Client: The target is an HMA domain-containing protein from Moraxella.

Target sequence: MSVKTLVFGIDGMTCNACVNGVTKAIMAVDGVVSCEVSLDDALATVGFDDELTNELALKQAVADAGYEVD

Starting nanobody sequence: QVQLQESGGGLVMTGGSLRLSCAVSGRALTVAVVAWFRQAPGKEREFVSGMNWLNGRTYSADSVKDRFTISRDKTKNTVYLQMNSLKPEDTAVYYCAADNEVDEDEIDRPEDYNYWGQGTQVTVSS

Modelled complex:
């Protein structure tokens, strides 16, 4: 298992329910091992197995959940 | 995006010391890794030292690990390279590099970094 950590911005989160929705969407991607979403910083920090997923898939999951990715 | 600006280079005698700085600006909160690379004339760019920005863990090439120290000032978004006991073979252009993604097993690969500074010249004379 080769774990990478990616940091990217997320627009449109306005409350803790939004944070929970984004977290759930990211954690549902196969290969994600950790996810921290900061409402105040508008960031996600995601640990993942790069043999199972990648930056594009992670960002797409957030976009599919209805949020803009920076 | 992320912008990097190196400073602190110059001419120094063998055995001397220099401290390089790399100011990180733009979307600095998205940075996951910062590293120093160097390139001597006619040689490929080589890894010097790097830091996982998220947890502060540091890595250095064996050739410099006893002489060079990477550090940071989080309040200034600045990374430093303290270079002690300098030798003529340390002469090179030193580059600061950063990325939004970190793999600690591959921190020494220049192709994994998307943001680069312009470089600062270090010349160590006999």
């Amino acid at each position: 298992m080769s774990v990478k950590t990616l940091v990217f911005g997320i627009d449109g989160m306005t409350c803790n329910a939004c944070v929970n929705g984004v977290t759930k969407a990211i954690m549902a991607v196969d290969g994600v091992v950790s996810c921290e979403v900061s409402l105040d910083d508008a960031l996600a920090t995601v640990g993942f197995d790069d043999e199972l997923t990648n930056e594009l898939a992670l960002k797409q999951a957030v976009a599919d959940a209805g949020y803009e990715v920076d | 995006q992320v912008q990097l600006q190196e400073s602190g280079g110059g001419l120094v005698m063998t055995g001397g010391s220099l401290r390089l700085s790399c100011a990180v600006s733009g979307r600095a909160l998205t940075v996951a890794v910062v590293a120093w690379f160097r390139q001597a004339p006619g040689k490929e760019r080589e890894f010097v030292s790097g830091m996982n920005w998220l947890n502060g863990r540091t890595y250095s090439a064996d050739s410099v690990k006893d002489r060079f120290t990477i550090s940071r000032d989080k309040t200034k978004n600045t990374v430093y390279l303290q270079m002690n006991s300098l030798k003529p073979e340390d002469t090179a252009v030193y580059y600061c590099a950063a990325d939004n993604e970190v793999d600690e097993d591959e921190i020494d690969r220049p192709e994994d970094y998307n943001y680069w500074g312009q470089g600062t010249q270090v010349t160590v004379s006999s």

Consultant: Every structure and binding outcome here is a computed prediction, with no measurements behind it.

Client: Numbering sequentially along each chain, the binder's V102, in CDR3, shares a backbone hydrogen bond with target T5. Before I put V102N on the order sheet, does it hurt predicted binding?

Consultant: Yes, predicted binding suffers, and no reliable pose emerges. Valine favors an extended backbone, so asparagine may pair less readily with the target's strand. The starting sequence remains the working design.

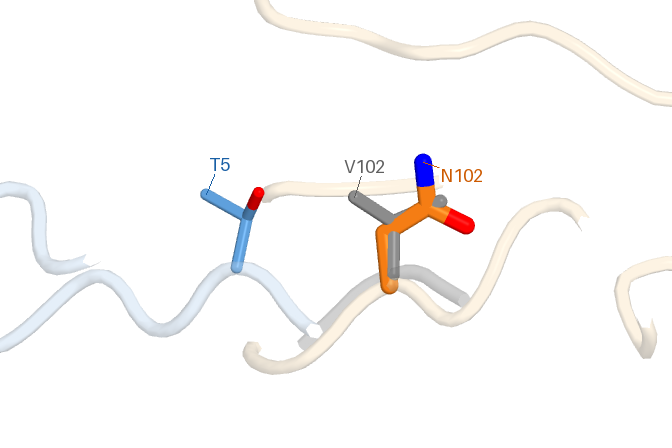
V102N beside target T5, with the old side chain gray, the new one orange and target residues blue. In every panel, a dashed line is a polar contact in that particular model; a bond that most other predictions lack is treated as absent in the text.

Client: D103, in CDR3, hydrogen-bonds to target S2 and rests against K4, near the target's acidic D50. Tell me if D103S compromises binding.

Consultant: It doesn't; it strengthens predicted binding. Serine loses the hydrogen bond but keeps the K4 contact, and probably helps by removing repulsion from D50. D103S joins the working design.

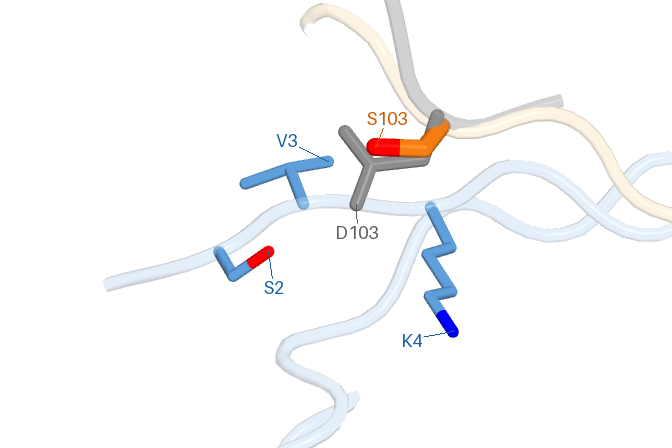
D103S with target S2, V3 and K4.

Client: L29, in CDR1, only grazes target V7 and L43. Can I order L29S without worrying about losing binding?

Consultant: Yes, binding is expected to hold about steady. Serine grazes the same pair, suggesting that leucine's bulk adds little here. The working design is unchanged.

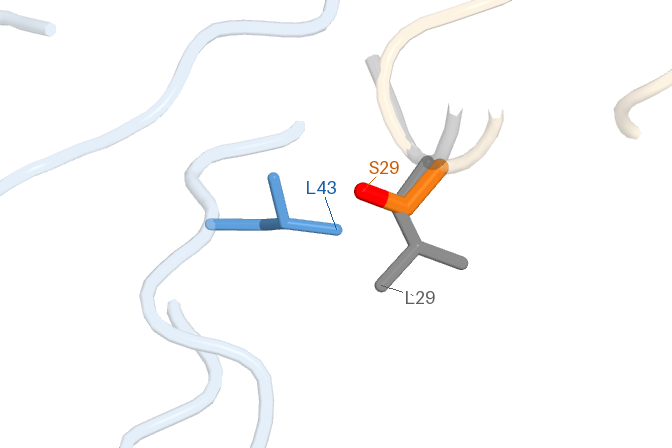
L29S with target L43.

Client: Another variant pairs L29K with A32L in CDR1. L29 brushes target V7 and L43, and A32 brushes target T5 and V7. Would it lose grip?

Consultant: Yes, its modelled grip loosens greatly. K29 forms a salt bridge with target D41, and L32 lies against target T5, L6 and V7, but binder L54 loses V7. The larger residue at 32 may displace it, though neither mutation is isolated.

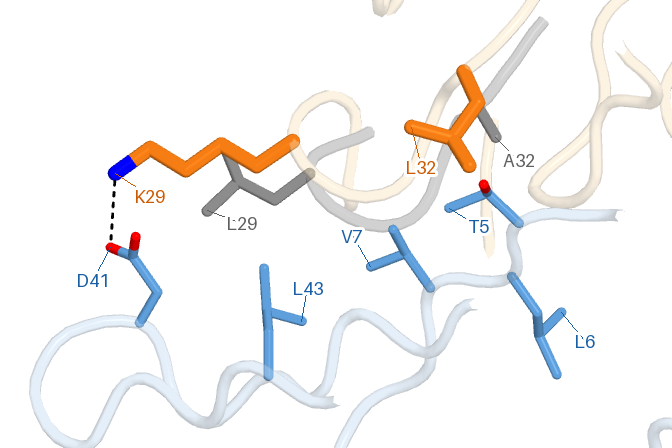
A32L and L29K with target T5, L6, V7, D41 and L43.

Client: E104, in CDR3, makes a backbone hydrogen bond with target V3. Identify the impact of E104V on binding strength.

Consultant: Predicted binding strength decreases, so E104 stays. Valine keeps that bond and adds packing against V3, so the contacts don't explain the loss.

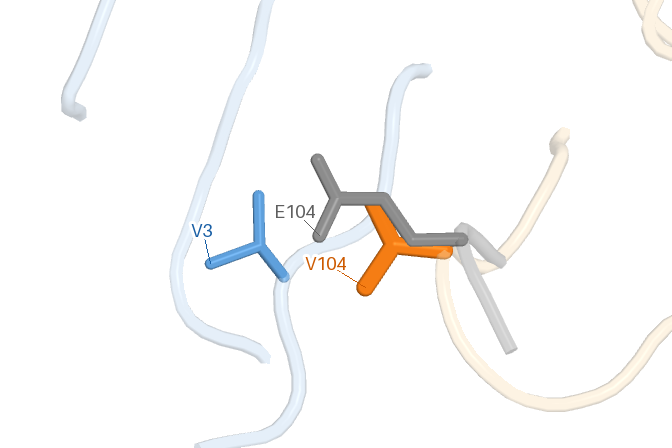
E104V with target V3.

Client: A32 skims target T5 and V7, CDR2's L54 sits against both, and S103 leans on target K4. Does combining A32L, L54A and S103G give better affinity than the working design has?

Consultant: No, poorer predicted affinity. L32 covers target T5, L6 and V7, and binder N100 gains a hydrogen bond to V7's backbone. However, A54 retains only T5, and G103 scarcely reaches target V3 and K4. Trimming those side chains may cost more than the new contacts return.

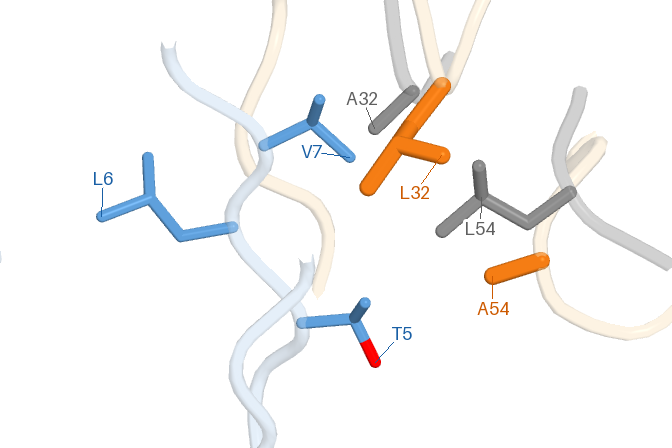
A32L and L54A with target T5, L6 and V7.

Client: L29 and A32 both lightly touch the target around V7. Before I put L29Y with A32L on the order sheet, does the pair hurt binding?

Consultant: Yes, predicted binding suffers badly, and there is no dependable pose to interpret. Two enlarged side chains might crowd CDR1 against the target, but that is conjecture.

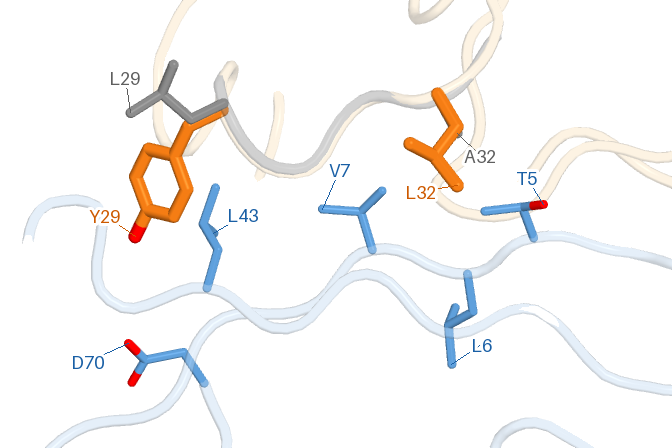
L29Y and A32L laid onto the earlier design's pose, with target T5, L6, V7, L43 and D70.

Client: In CDR1, R27 forms a salt bridge with target D70 and T30 meets target F8, while CDR3's S103 contacts target K4. Tell me if R27S, T30G and S103R together compromise binding.

Consultant: Yes, predicted binding is severely compromised. The D70 and F8 contacts disappear. R103 hydrogen-bonds to target S2 and pairs with D50, but brings positive charge beside K4, while binder E101 gains target L6. The CDR1 losses and that repulsion plausibly outweigh the gains.

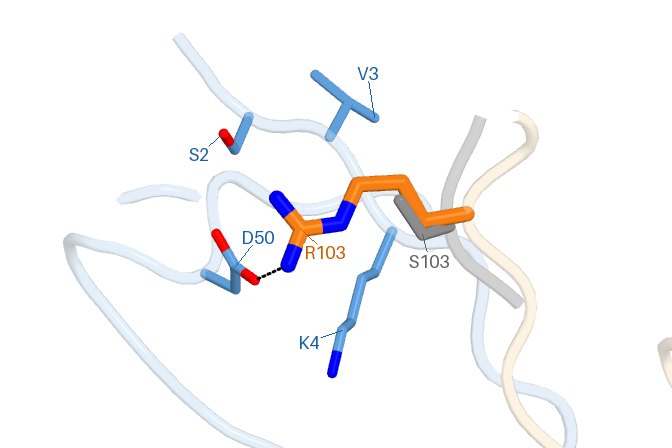
S103R with target S2, V3, K4 and D50.

Client: L54 lies against target T5 and V7. Can I order L54I without worrying about losing binding?

Consultant: Yes, computed binding is about level. Isoleucine settles on target T45 instead, apparently trading one strand contact for a comparable one. The working design keeps leucine.

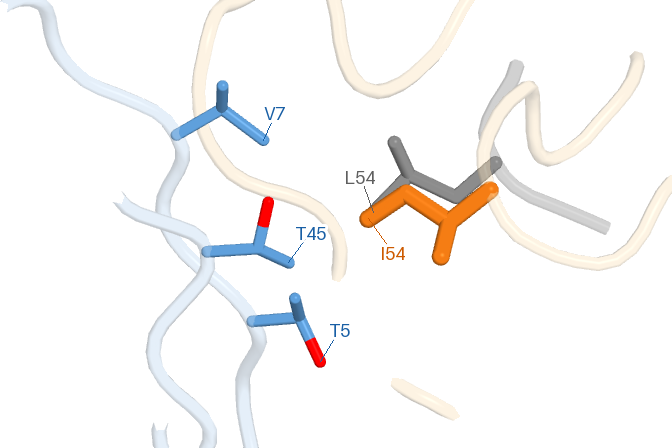
L54I with target T5, V7 and T45.

Client: L54 contacts target T5 and V7, CDR3's N100 pairs backbones with V7, and S103 meets target K4. If a variant with L54F, N100G and S103E were made, would it lose grip?

Consultant: Yes, its predicted grip loosens sharply, and no trustworthy pose is found. Glycine may slacken the loop, glutamate may restore repulsion from target D50, and phenylalanine may fit poorly. Their effects can't be separated.

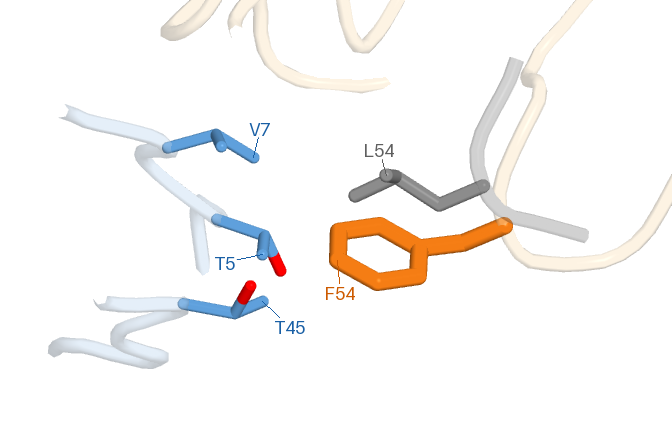
L54F laid onto the earlier design's pose, with target T5, V7 and T45.

Client: In CDR3, E101 forms a salt bridge with target K4 but sits near the target's E55, while D105 has no lasting contact. Identify the impact of E101L with D105T on binding strength.

Consultant: Predicted binding strength increases. L101 nestles against target K4, L6 and F48, and T105 still makes no stable contact. Hydrophobic packing and relief from E55's negative charge probably outweigh the lost salt bridge, although D105T may contribute. Both enter the working design.

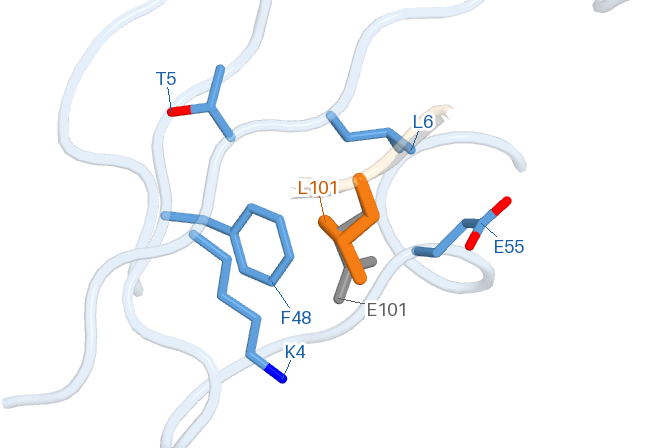
E101L with target K4, T5, L6, F48 and E55.

Client: L29 now grazes target V7, D41 and L43, binder V102 pairs backbones with target T5, and E104 rests on target V3. Does combining L29K, V102M and E104Q give better affinity than the working design has?

Consultant: No, far poorer predicted affinity. K29 forms a salt bridge with D41, M102 keeps the backbone bond, and Q104 hardly meets V3. Losing valine's strand preference and the V3 packing may matter, but the contacts don't fully explain so large a drop.

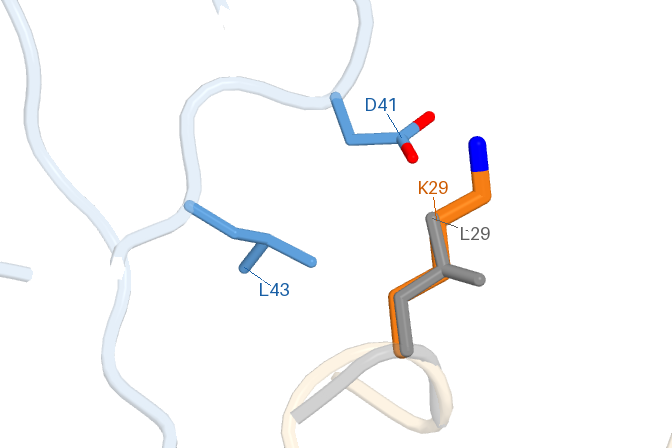
L29K with target D41 and L43.

Client: L101 fits against target K4, L6 and F48, and E104 against target V3. Before I put L101W with E104D on the order sheet, does the pair hurt binding?

Consultant: Yes, modelled binding suffers heavily. W101 keeps K4 and L6 but loses F48, D104 leaves V3, and binder S103 loses K4, although N100 gains a hydrogen bond to target E55. An oversized ring and a shortened acid may together unseat CDR3.

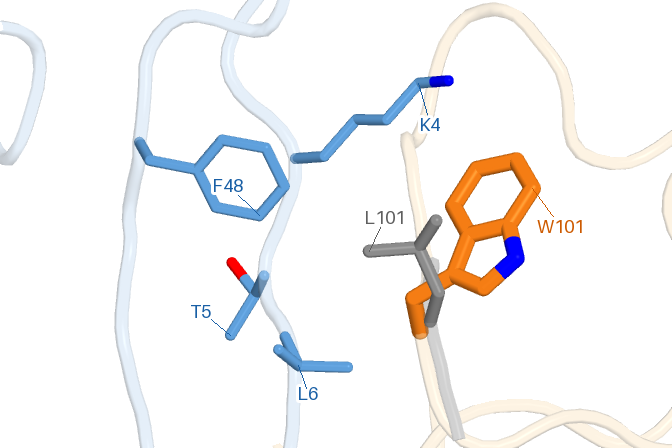
L101W with target K4, T5, L6 and F48.

Client: R27 lies against target D70 and forms a salt bridge with it. Tell me if R27T compromises binding.

Consultant: Yes, predicted binding is compromised. T27 makes no persistent contact. Binder T30 gains packing with target V7 and F8, and N100 a hydrogen bond to V7's backbone, but these apparently can't replace the charge pair. R27 stays.

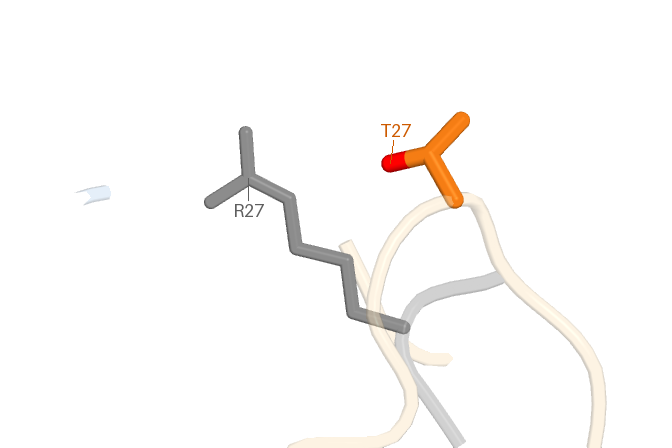
R27T, with the old binder laid onto the new pose and no target residue close enough to draw.

Client: R27 pairs with target D70, L54 meets target T5 and V7, and L101 contacts target K4, L6 and F48. Can I order R27W, L54G and L101W together without worrying about losing binding?

Consultant: No, predicted binding drops steeply, with no credible pose. Disturbing contacts in all three loops probably removes too much support, though no single mutation can be blamed.

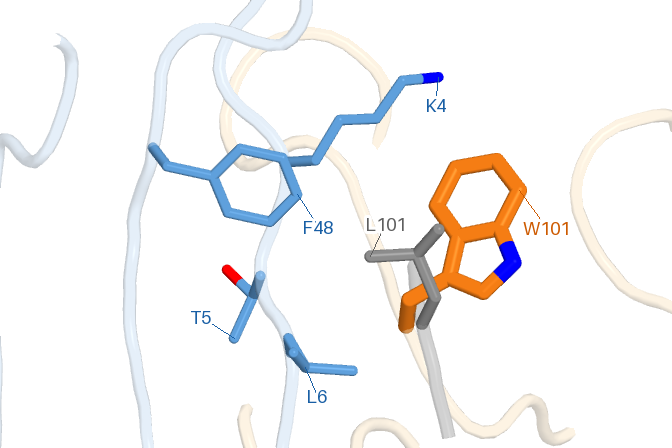
L101W with target K4, T5, L6 and F48.

Client: In the working design, T30 only skims target V7, G9 and L43. If the T30R variant were made, would it lose grip?

Consultant: No, its predicted grip stays about the same. R30 reaches target L43 and D70, making a salt bridge with D70 and a hydrogen bond to its backbone. However, binder R27 loses its packing there, so the arginines may compete for one partner. T30R isn't kept.

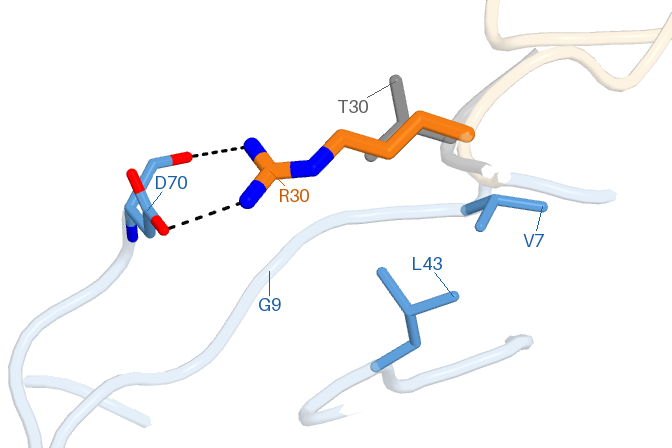
T30R with target V7, G9, L43 and D70.

Client: L29 and T30 both brush the target around V7 and L43, while L101 sits against target K4, L6 and F48. Identify the combined impact of L29S, T30V and L101I on binding strength.

Consultant: Predicted binding strength increases, and all three are kept. S29 stays peripheral, V30 meets target F8, and I101 lies against target K4, L6 and E55. Binder N100 gains hydrogen bonds to V7's backbone and E55. Better packing may seat both loops, but individual contributions are unresolved.

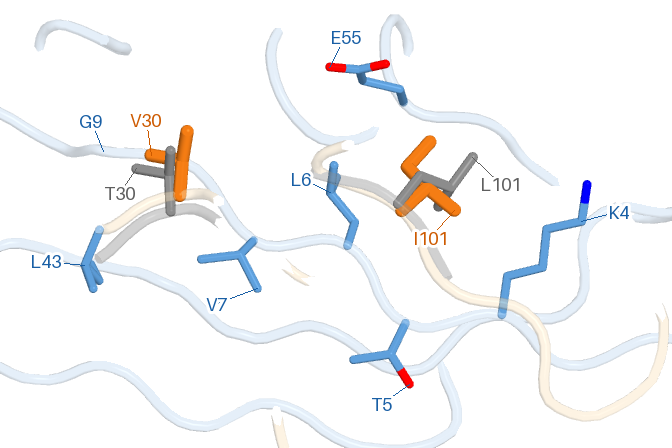
L101I and T30V with target K4, T5, L6, V7, G9, L43 and E55.

Client: Which design is best overall?

Consultant: That variant, carrying L29S, T30V, E101I, D103S and D105T relative to the start. Its predicted binding is far better, and its interface is modelled with confidence.

Final sequence: QVQLQESGGGLVMTGGSLRLSCAVSGRASVVAVVAWFRQAPGKEREFVSGMNWLNGRTYSADSVKDRFTISRDKTKNTVYLQMNSLKPEDTAVYYCAADNIVSETEIDRPEDYNYWGQGTQVTVSS

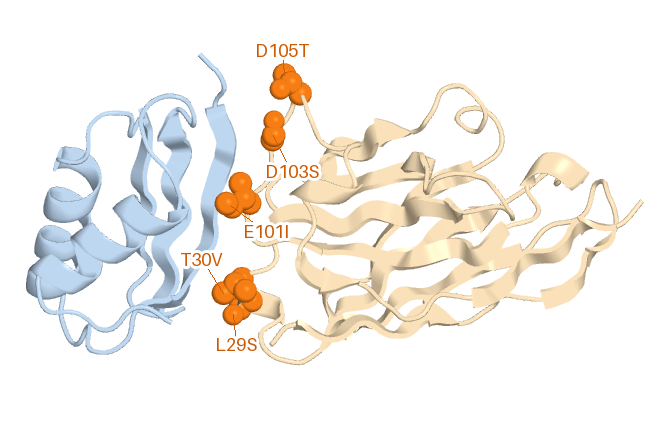
The final complex, with the target pale blue, the binder pale orange and side chains that differ from the start as orange spheres.

Client: What does this target want from a binder?

Consultant: The predictions favor a CDR3 that pairs backbones with the target's strand, through N100 to V7 and strand-forming V102 to T5. Alongside, they favor a medium aliphatic residue at 101 against target K4 and L6, small neutral serine at 103, and glutamate at 104. Support comes from arginine at 27 for target D70, valine at 30 for target F8, and leucine or isoleucine at 54.

They disfavor acids at 101 and 103, near target E55 and D50. Variants with leucine at 32, lysine or tyrosine at 29, tryptophan at 101 or a tiny residue at 54 also fare poorly, though those mutations appear only in combinations.